Target, a 23S rRNA methyltransferase from Xanthomonadales: MLLDDAERARWLAPGMRAVDLGAAPGGWTWQMVRRSIRVVAVDNGPMDAALMDSGLVEHRREDGFRYRPAKPVDWLLCDMVEQPRRIAALMAQWFAEGRCRMALFNLKLPMKKRYDEVRLCLGLLREAGIGDLRVKHLYHDREEITVFARRG

Starting minibinder, 67 residues: MATAAELVRRAAAIFDAYPGSDPEERRVIDRYFERLAREGFTLERFEAALDEIADRLEELRRRRRRR

Here is the predicted structure of the unmutated complex.
């Protein structure tokens, strides 16, 4: 469990803004919308119609590695399929450049040297000024970790 | 005096190009980032690793151009 009940109430509040990189069809976008958080959903693929009907989602067909919000958002979400160090560097850029306050993202770890990869990814993130990093291993048969990051 | 944002941008560019790099270049990139991870990640060591990668990759590319 990455966040307790008090943290969820404080950090997932109505009126917040989020960006969801690799959003389609909308699993993490749905989690934000259900909490009355507005989402810019960045993906070239289609978003779920019910999500689009919510009135809280702006769908942008752009490259998630190139998208930049007009002003800082509260949350960055990222579930793009890519090399973990590339994802970690993108997350670090968002924090180092002040684009977000919090992030939730997945890293799909390699079969070999997986511990070294985790250390490298976390190192990049910590040097970007992220003071609160929490990691959860979600799938034993798919070597994947979920990372919560918050400007500390 | 490089900032964390500048160094992260340099690393991101390396990682973007990595799949298209030849095996010798990928081995150089891997070696220096693996060393960085094992020795402890500091801004100074991060910058040093990026500088060393840049120097080594330029040497490899220069050798190939001379052939």
């Amino acid at each position: 469990m990455l966040l307790d009940d008090a943290e969820r109430a404080r950090w997932l509040a109505p009126g917040m803004r989020a960006v969801d990189l690799g959003a389609a069809p909308g699993g993490w976008t749905w989690q934000m919308v259900r909490r009355s958080i507005r989402v810019v959903a960045v993906d070239n693929g289609p978003m779920d119609a019910a999500l689009m009907d919510s009135g809280l989602v702006e769908h942008r067909r752009e490259d998630g590695f190139r998208y930049r919000p007009a002003k800082p958002v509260d949350w960055l979400l990222c579930d793009m399929v890519e090399q973990p160090r590339r994802i970690a560097a993108l997350m670090a850029q968002w924090f180092a450049e002040g684009r977000c306050r919090m992030a939730l993202f997945n890293l799909k770890l390699p079969m070999k040297k997986r511990y070294d990869e985790v250390r490298l990814c976390l190192g990049l993130l910590r040097e970007a000024g992220i003071g609160d990093l929490r990691v959860k291993h979600l799938y034993h048969d798919r070597e994947e970790i979920t990372v919560f990051a918050r400007r500390g | 005096m490089a900032t964390a944002a500048e160094l992260v941008r340099r690393a991101a560019a390396i990682f973007d190009a990595y799949p298209g790099s030849d095996p010798e270049e990928r081995r150089v990139i891997d070696r220096y980032f693996e060393r960085l991870a094992r020795e402890g990640f500091t801004l100074e060591r991060f910058e040093a690793a990026l500088d060393e990668i840049a120097d080594r990759l330029e040497e490899l590319r220069r050798r190939r151009r001379r052939r």

The site is a largely helical surface where the target's nonpolar A89, A92, L120 and L124 lie among charged residues. From binder helix 1, V8 rests against target A92 and Q93, and F15 against R85, R86 and A89. Binder F33 and A37 in helix 2 meet target L120, the loop residue F41 covers L120, G123, L124 and E127, and F46 in helix 3 meets L124. Salt bridges join binder R9, D16 and E34 to target E97, R86 and K113, respectively.

All structures and outcomes here are predicted by computation, not measured in experiments. Substitutions are always in the binder, and each mutant is made from and compared with the incumbent, the best design so far.

## Mutant 1: D30R/E34V

In helix 2, D30 grazes target R85, and E34 forms the salt bridge to K113. The pair of substitutions is computed to be strongly unfavorable. The mutant cannot be placed reliably on the target, so its contacts are unknown. Removing two acids and adding an arginine probably suits this positively charged patch poorly.

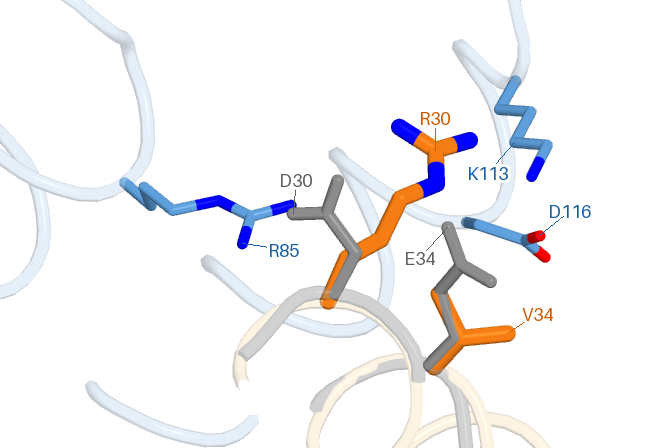
D30R/E34V is overlaid on the incumbent's pose near target R85, K113 and D116, with old side chains gray, new ones orange and target residues blue. Throughout, dashed lines are the polar contacts of just the one model drawn; the text counts only contacts that most of the models share.

## Mutant 2: P19F/F41V

P19 in helix 1 only brushes target Q83, whereas F41 lies across L120, G123, L124 and E127. The mutant ranks far lower. No dependable binding mode emerges. Valine may be too short to cover the surface beneath the ring, although P19F could also contribute.

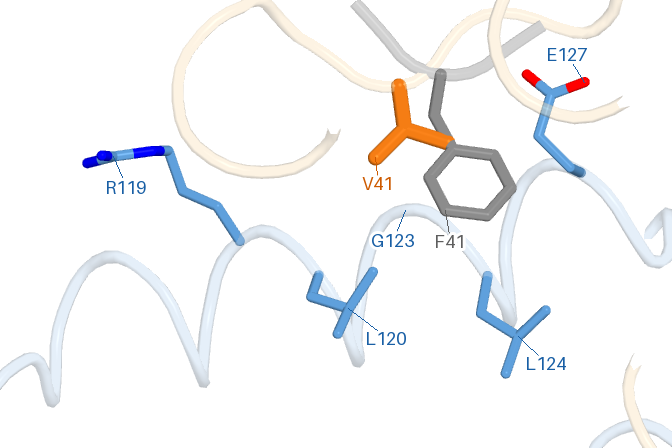
F41V is shown with target R119, L120, G123, L124 and E127.

## Mutant 3: Y18F/L43M

Y18 in helix 1 and L43 in helix 3 make marginal contact with target Q83 and E127, respectively. Predicted affinity is much lower, and the binder's placement is uncertain. The slight original contacts do not explain so large a response to conservative substitutions.

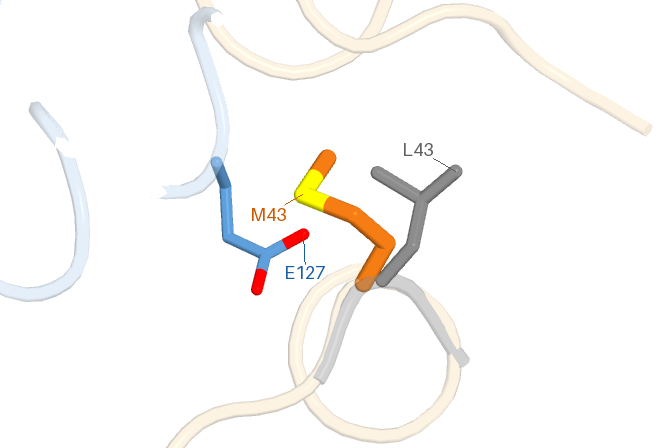
L43M is overlaid on the incumbent's pose beside target E127.

## Mutant 4: A4P/F41M

A4, early in helix 1, just reaches target E127, while F41 spans the patch from L120 to E127. The predicted effect is negative. P4 keeps the light contact, and M41 still meets G123, L124 and E127 but loses L120. That lost packing may account for the decline, as may proline's tendency to disturb a helix.

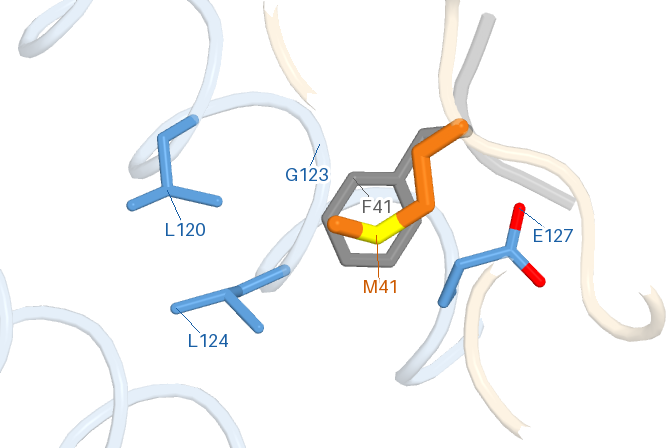
F41M is shown with target L120, G123, L124 and E127.

## Mutant 5: F15S/D16R/F33Y

F15 lies against target R85, R86 and A89, D16 pairs with R86, and F33 contacts L120. This mutant is far inferior by the score and yields no trustworthy complex. Each change has a plausible cost: serine gives up nonpolar surface, arginine puts a like charge beside R86, and tyrosine brings a hydroxyl toward a leucine.

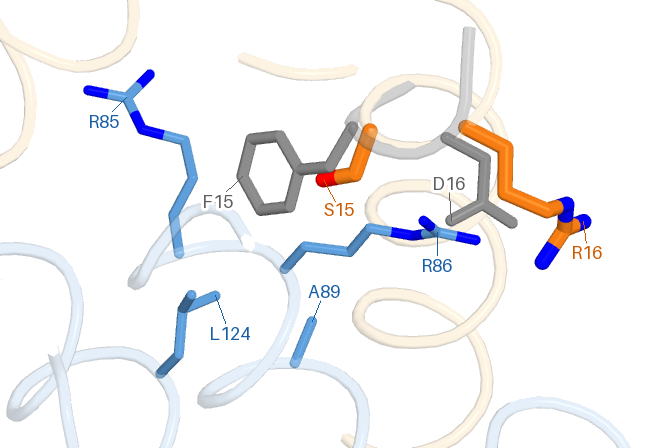
F15S/D16R is overlaid on the incumbent's pose near target R85, R86, A89 and L124.

## Mutant 6: R9K/T42F

R9 forms the salt bridge to target E97, and T42 in the loop skims E127. The predicted effect is strongly negative, with the binding geometry left unresolved. Lysine keeps the charge but may lack the reach of arginine, or the loop may accommodate phenylalanine poorly.

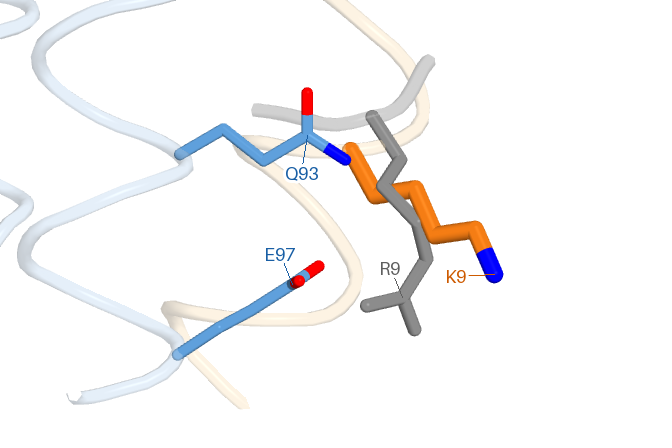
R9K is shown with target Q93 and E97.

## Mutant 7: F41L/L43Y

F41 covers target L120, G123, L124 and E127, and nearby L43 lightly touches E127. The mutant ranks far below the incumbent, which is still the starting design. Its contacts cannot be assigned with confidence. Hydrophobicity alone may be insufficient at position 41, though the bulkier tyrosine at 43 could equally be responsible.

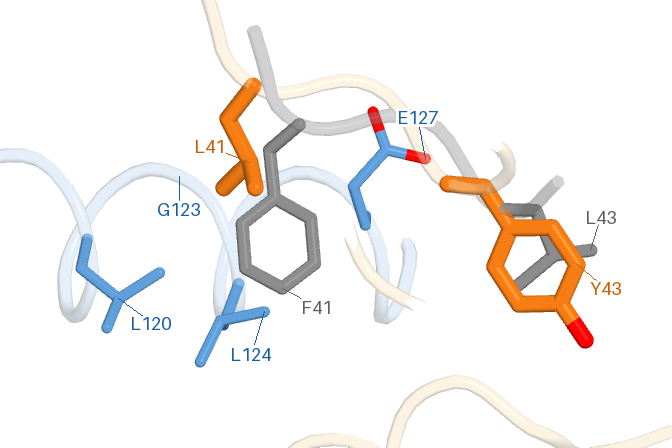
F41L/L43Y is shown with target L120, G123, L124 and E127.

## Mutant 8: V8F/T42S

V8 in helix 1 sits against target A92 and Q93, while T42 has only its glancing contact with E127. Predicted affinity is higher, and the mutant becomes the incumbent.

F8 retains A92 and extends to A96, L124, E127 and A128, bridging two helical stretches of the target. S42 remains peripheral. The ring probably fills nonpolar space that valine cannot reach, although its effect is not isolated from that of T42S.

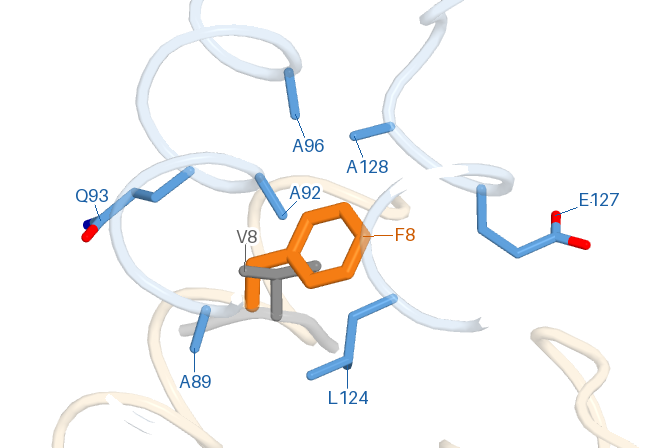
V8F is shown with target A89, A92, Q93, A96, L124, E127 and A128.

## Mutant 9: F8G/D30E

F8 now contacts target A92, A96, L124, E127 and A128, and D30 lies at the fringe of R85. The combination is computed to be highly unfavorable, and no reliable complex results. Glycine removes the whole side chain and tends to destabilize helices, which seems a likelier cause than lengthening an acid.

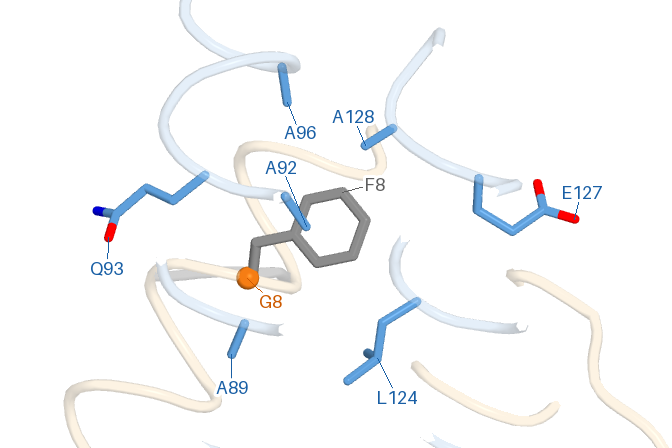
F8G is overlaid on the incumbent's pose near target A92, A96, L124, E127 and A128.

## Mutant 10: F33V/R38V

In the incumbent's helix 2, F33 meets target L120, while R38 rests against D116 and forms a salt bridge with it. Predicted affinity is far lower. The new contacts are uncertain, but valine offers neither the ring's reach nor the arginine's charge. Two β-branched residues may also weaken the helix.

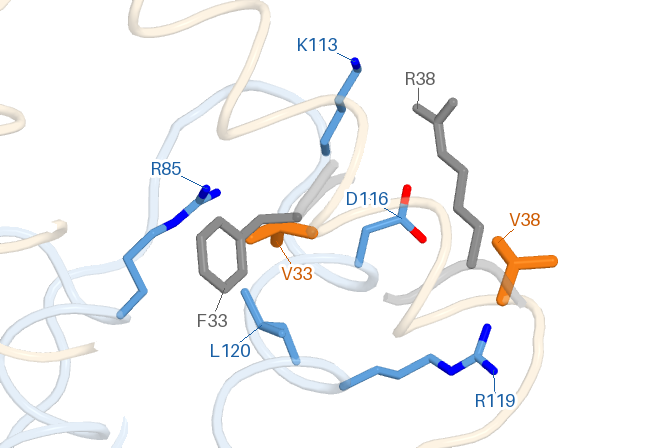
F33V/R38V is shown with target R85, K113, D116, R119 and L120.

## Mutant 11: F8G/F41V/S42P

F8 and F41 both contact target L124 and E127, with F8 also reaching A92, A96 and A128, and F41 reaching L120 and G123. S42 brushes E127. By the score, the mutant is greatly inferior, and it has no well-defined position on the target. Losing both rings probably strips away much of the nonpolar interface, and proline may reshape the loop.

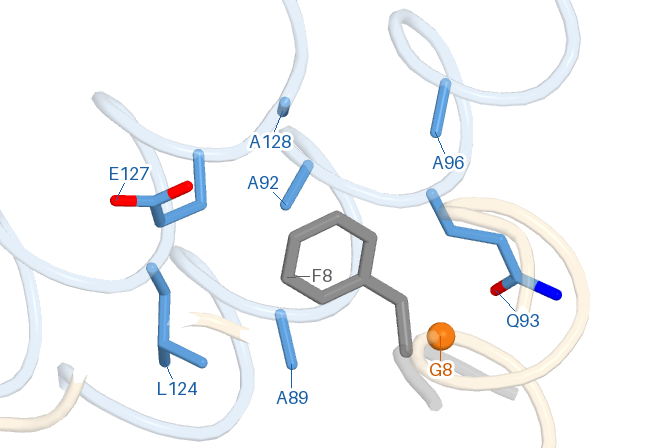
F8G is overlaid on the incumbent's pose beside target A92, A96, L124, E127 and A128.

## Mutant 12: A37W/F41V

The small A37 in helix 2 fits against target D116 and L120, next to the patch under F41. This pair ranks much lower, without a credible bound arrangement. Tryptophan may crowd a close approach between helices while valine leaves the neighboring surface uncovered.

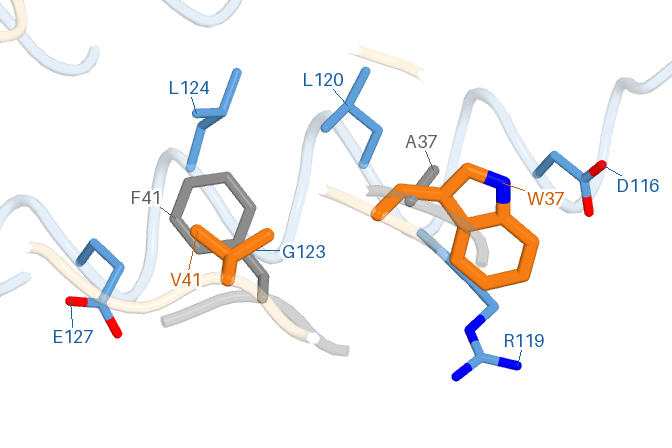
A37W/F41V is shown with target D116, R119, L120, G123, L124 and E127.

## Mutant 13: A4R/A12R/F15L

Along helix 1, A4 and A12 scarcely reach target E127 and Q93, respectively, and F15 lies against R85, R86 and A89. The predicted effect is positive, and all three substitutions pass into the new incumbent.

R4 hydrogen-bonds to the backbone of target E127 and rests against A128. R12 hydrogen-bonds to Q93 and the backbone of F65, while lying along F65, A89 and L90. L15 keeps R85 and R86 but gives up A89. Elsewhere, binder D30 gains a salt bridge to target R85, and binder R38 loses its packing against D116.

Arginine plausibly suits these positions because its long aliphatic stem can pack while its tip donates hydrogen bonds. The smaller L15 may leave room for R12 near A89, but no single substitution can be given the credit.

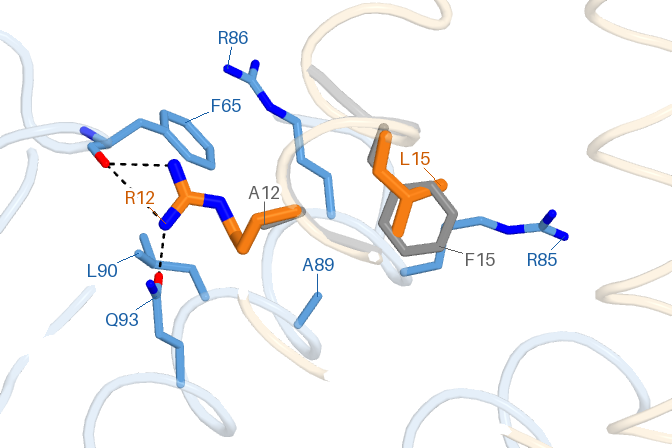
A12R/F15L is shown with target F65, R85, R86, A89, L90 and Q93.

## Mutant 14: R4I/R12L/A37D

R4 hydrogen-bonds to target E127, R12 does so to F65 and Q93, and A37 contacts L120. These substitutions are computed to be very unfavorable, leaving the binder's orientation in doubt. Isoleucine and leucine cannot make side-chain hydrogen bonds, and aspartate would put a charge against L120, near the acidic D116. Any of these could contribute.

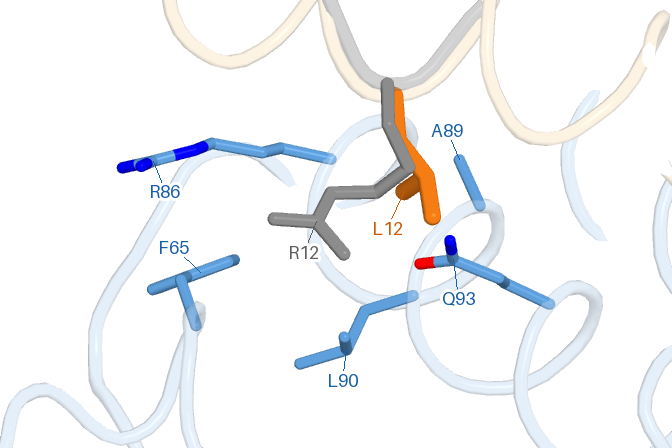
R12L is overlaid on the incumbent's pose near target F65, R86, A89, L90 and Q93.

## Mutant 15: P19E/F46L

P19 in helix 1 has no persistent target contact in the incumbent, and F46 in helix 3 meets target L124. The mutant ranks higher and becomes the incumbent.

E19 grazes target Q83, L46 makes no lasting contact with the target, and binder R4 gains packing against A96. These small shifts do not readily explain the gain. Replacing proline may steady helix 1, or leucine may let the binder's helices settle differently.

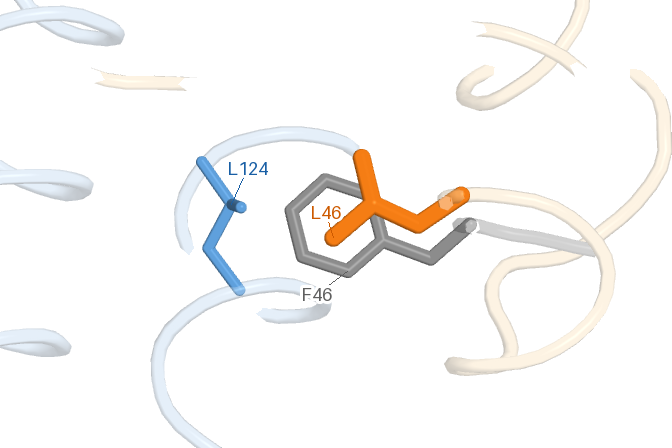
F46L is shown with target L124.

## Mutant 16: F33D/F41V

F33 and F41 share target L120, and F41 also covers G123, L124 and E127. Predicted affinity is much lower, so the incumbent stands. No convincing complex is obtained. Exchanging the rings for an acid and a short side chain probably deprives L120 of much of its nonpolar cover.

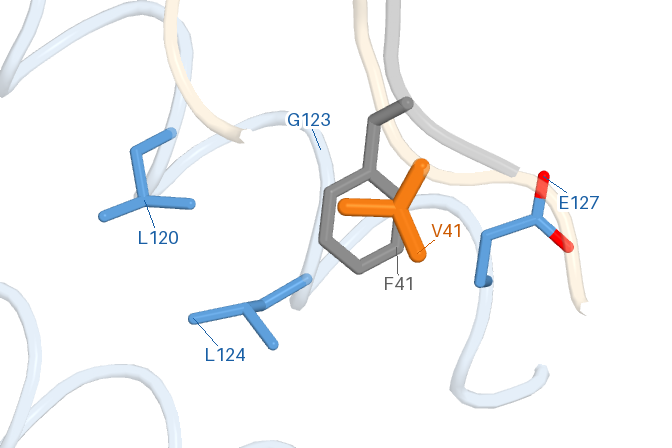
F41V is overlaid on the incumbent's pose near target L120, G123, L124 and E127.

## What the predictions favor

The best design is mutant 15, which carries A4R/V8F/A12R/F15L/P19E/T42S/F46L. It ranks far higher than the starting design, and its interface is predicted with confidence.

Final sequence: MATRAELFRRARAILDAYEGSDPEERRVIDRYFERLAREGFSLERLEAALDEIADRLEELRRRRRRR

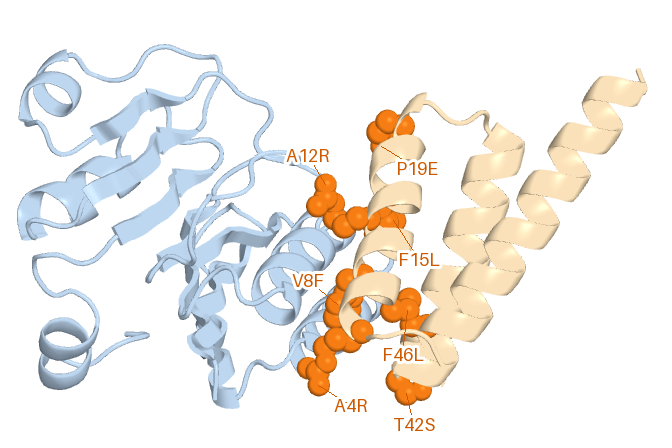
The final complex is shown with the target pale blue, the binder pale orange and side chains that differ from the start as orange spheres.

The predictions favor a nonpolar center built on phenylalanines at binder positions 8 and 41. F8 spans the target surface from A92 and A96 to L124 and A128, while F41 covers L120 through E127. Binder F33 and a small A37 complete the cover of L120. Every mutant that replaces F41 ranks lower, the one with methionine least severely, though none changes that position alone. Aromatic rings appear dispensable at 15 and 46, where leucine occurs in improved designs.

Around this center, the favored design has arginines at 4 and 12 that reach the target backbone at E127 and F65. Its charges complement the target's: binder R9 and R38 pair with E97 and D116, and binder D16, D30 and E34 pair with R86, R85 and K113. At the margins, binder Y18 and L43 rest against target Q83 and E127, and the binder backbone at 37 and 38 hydrogen-bonds to target R119.

Because the substitutions all come in combination, advice on single positions remains an inference. Within that limit, the predictions argue against shrinking the rings at 8, 33 or 41, putting bulk or charge at 37, trading the arginines at 4 and 12 for nonpolar residues, and removing or reversing the paired charges around the rim.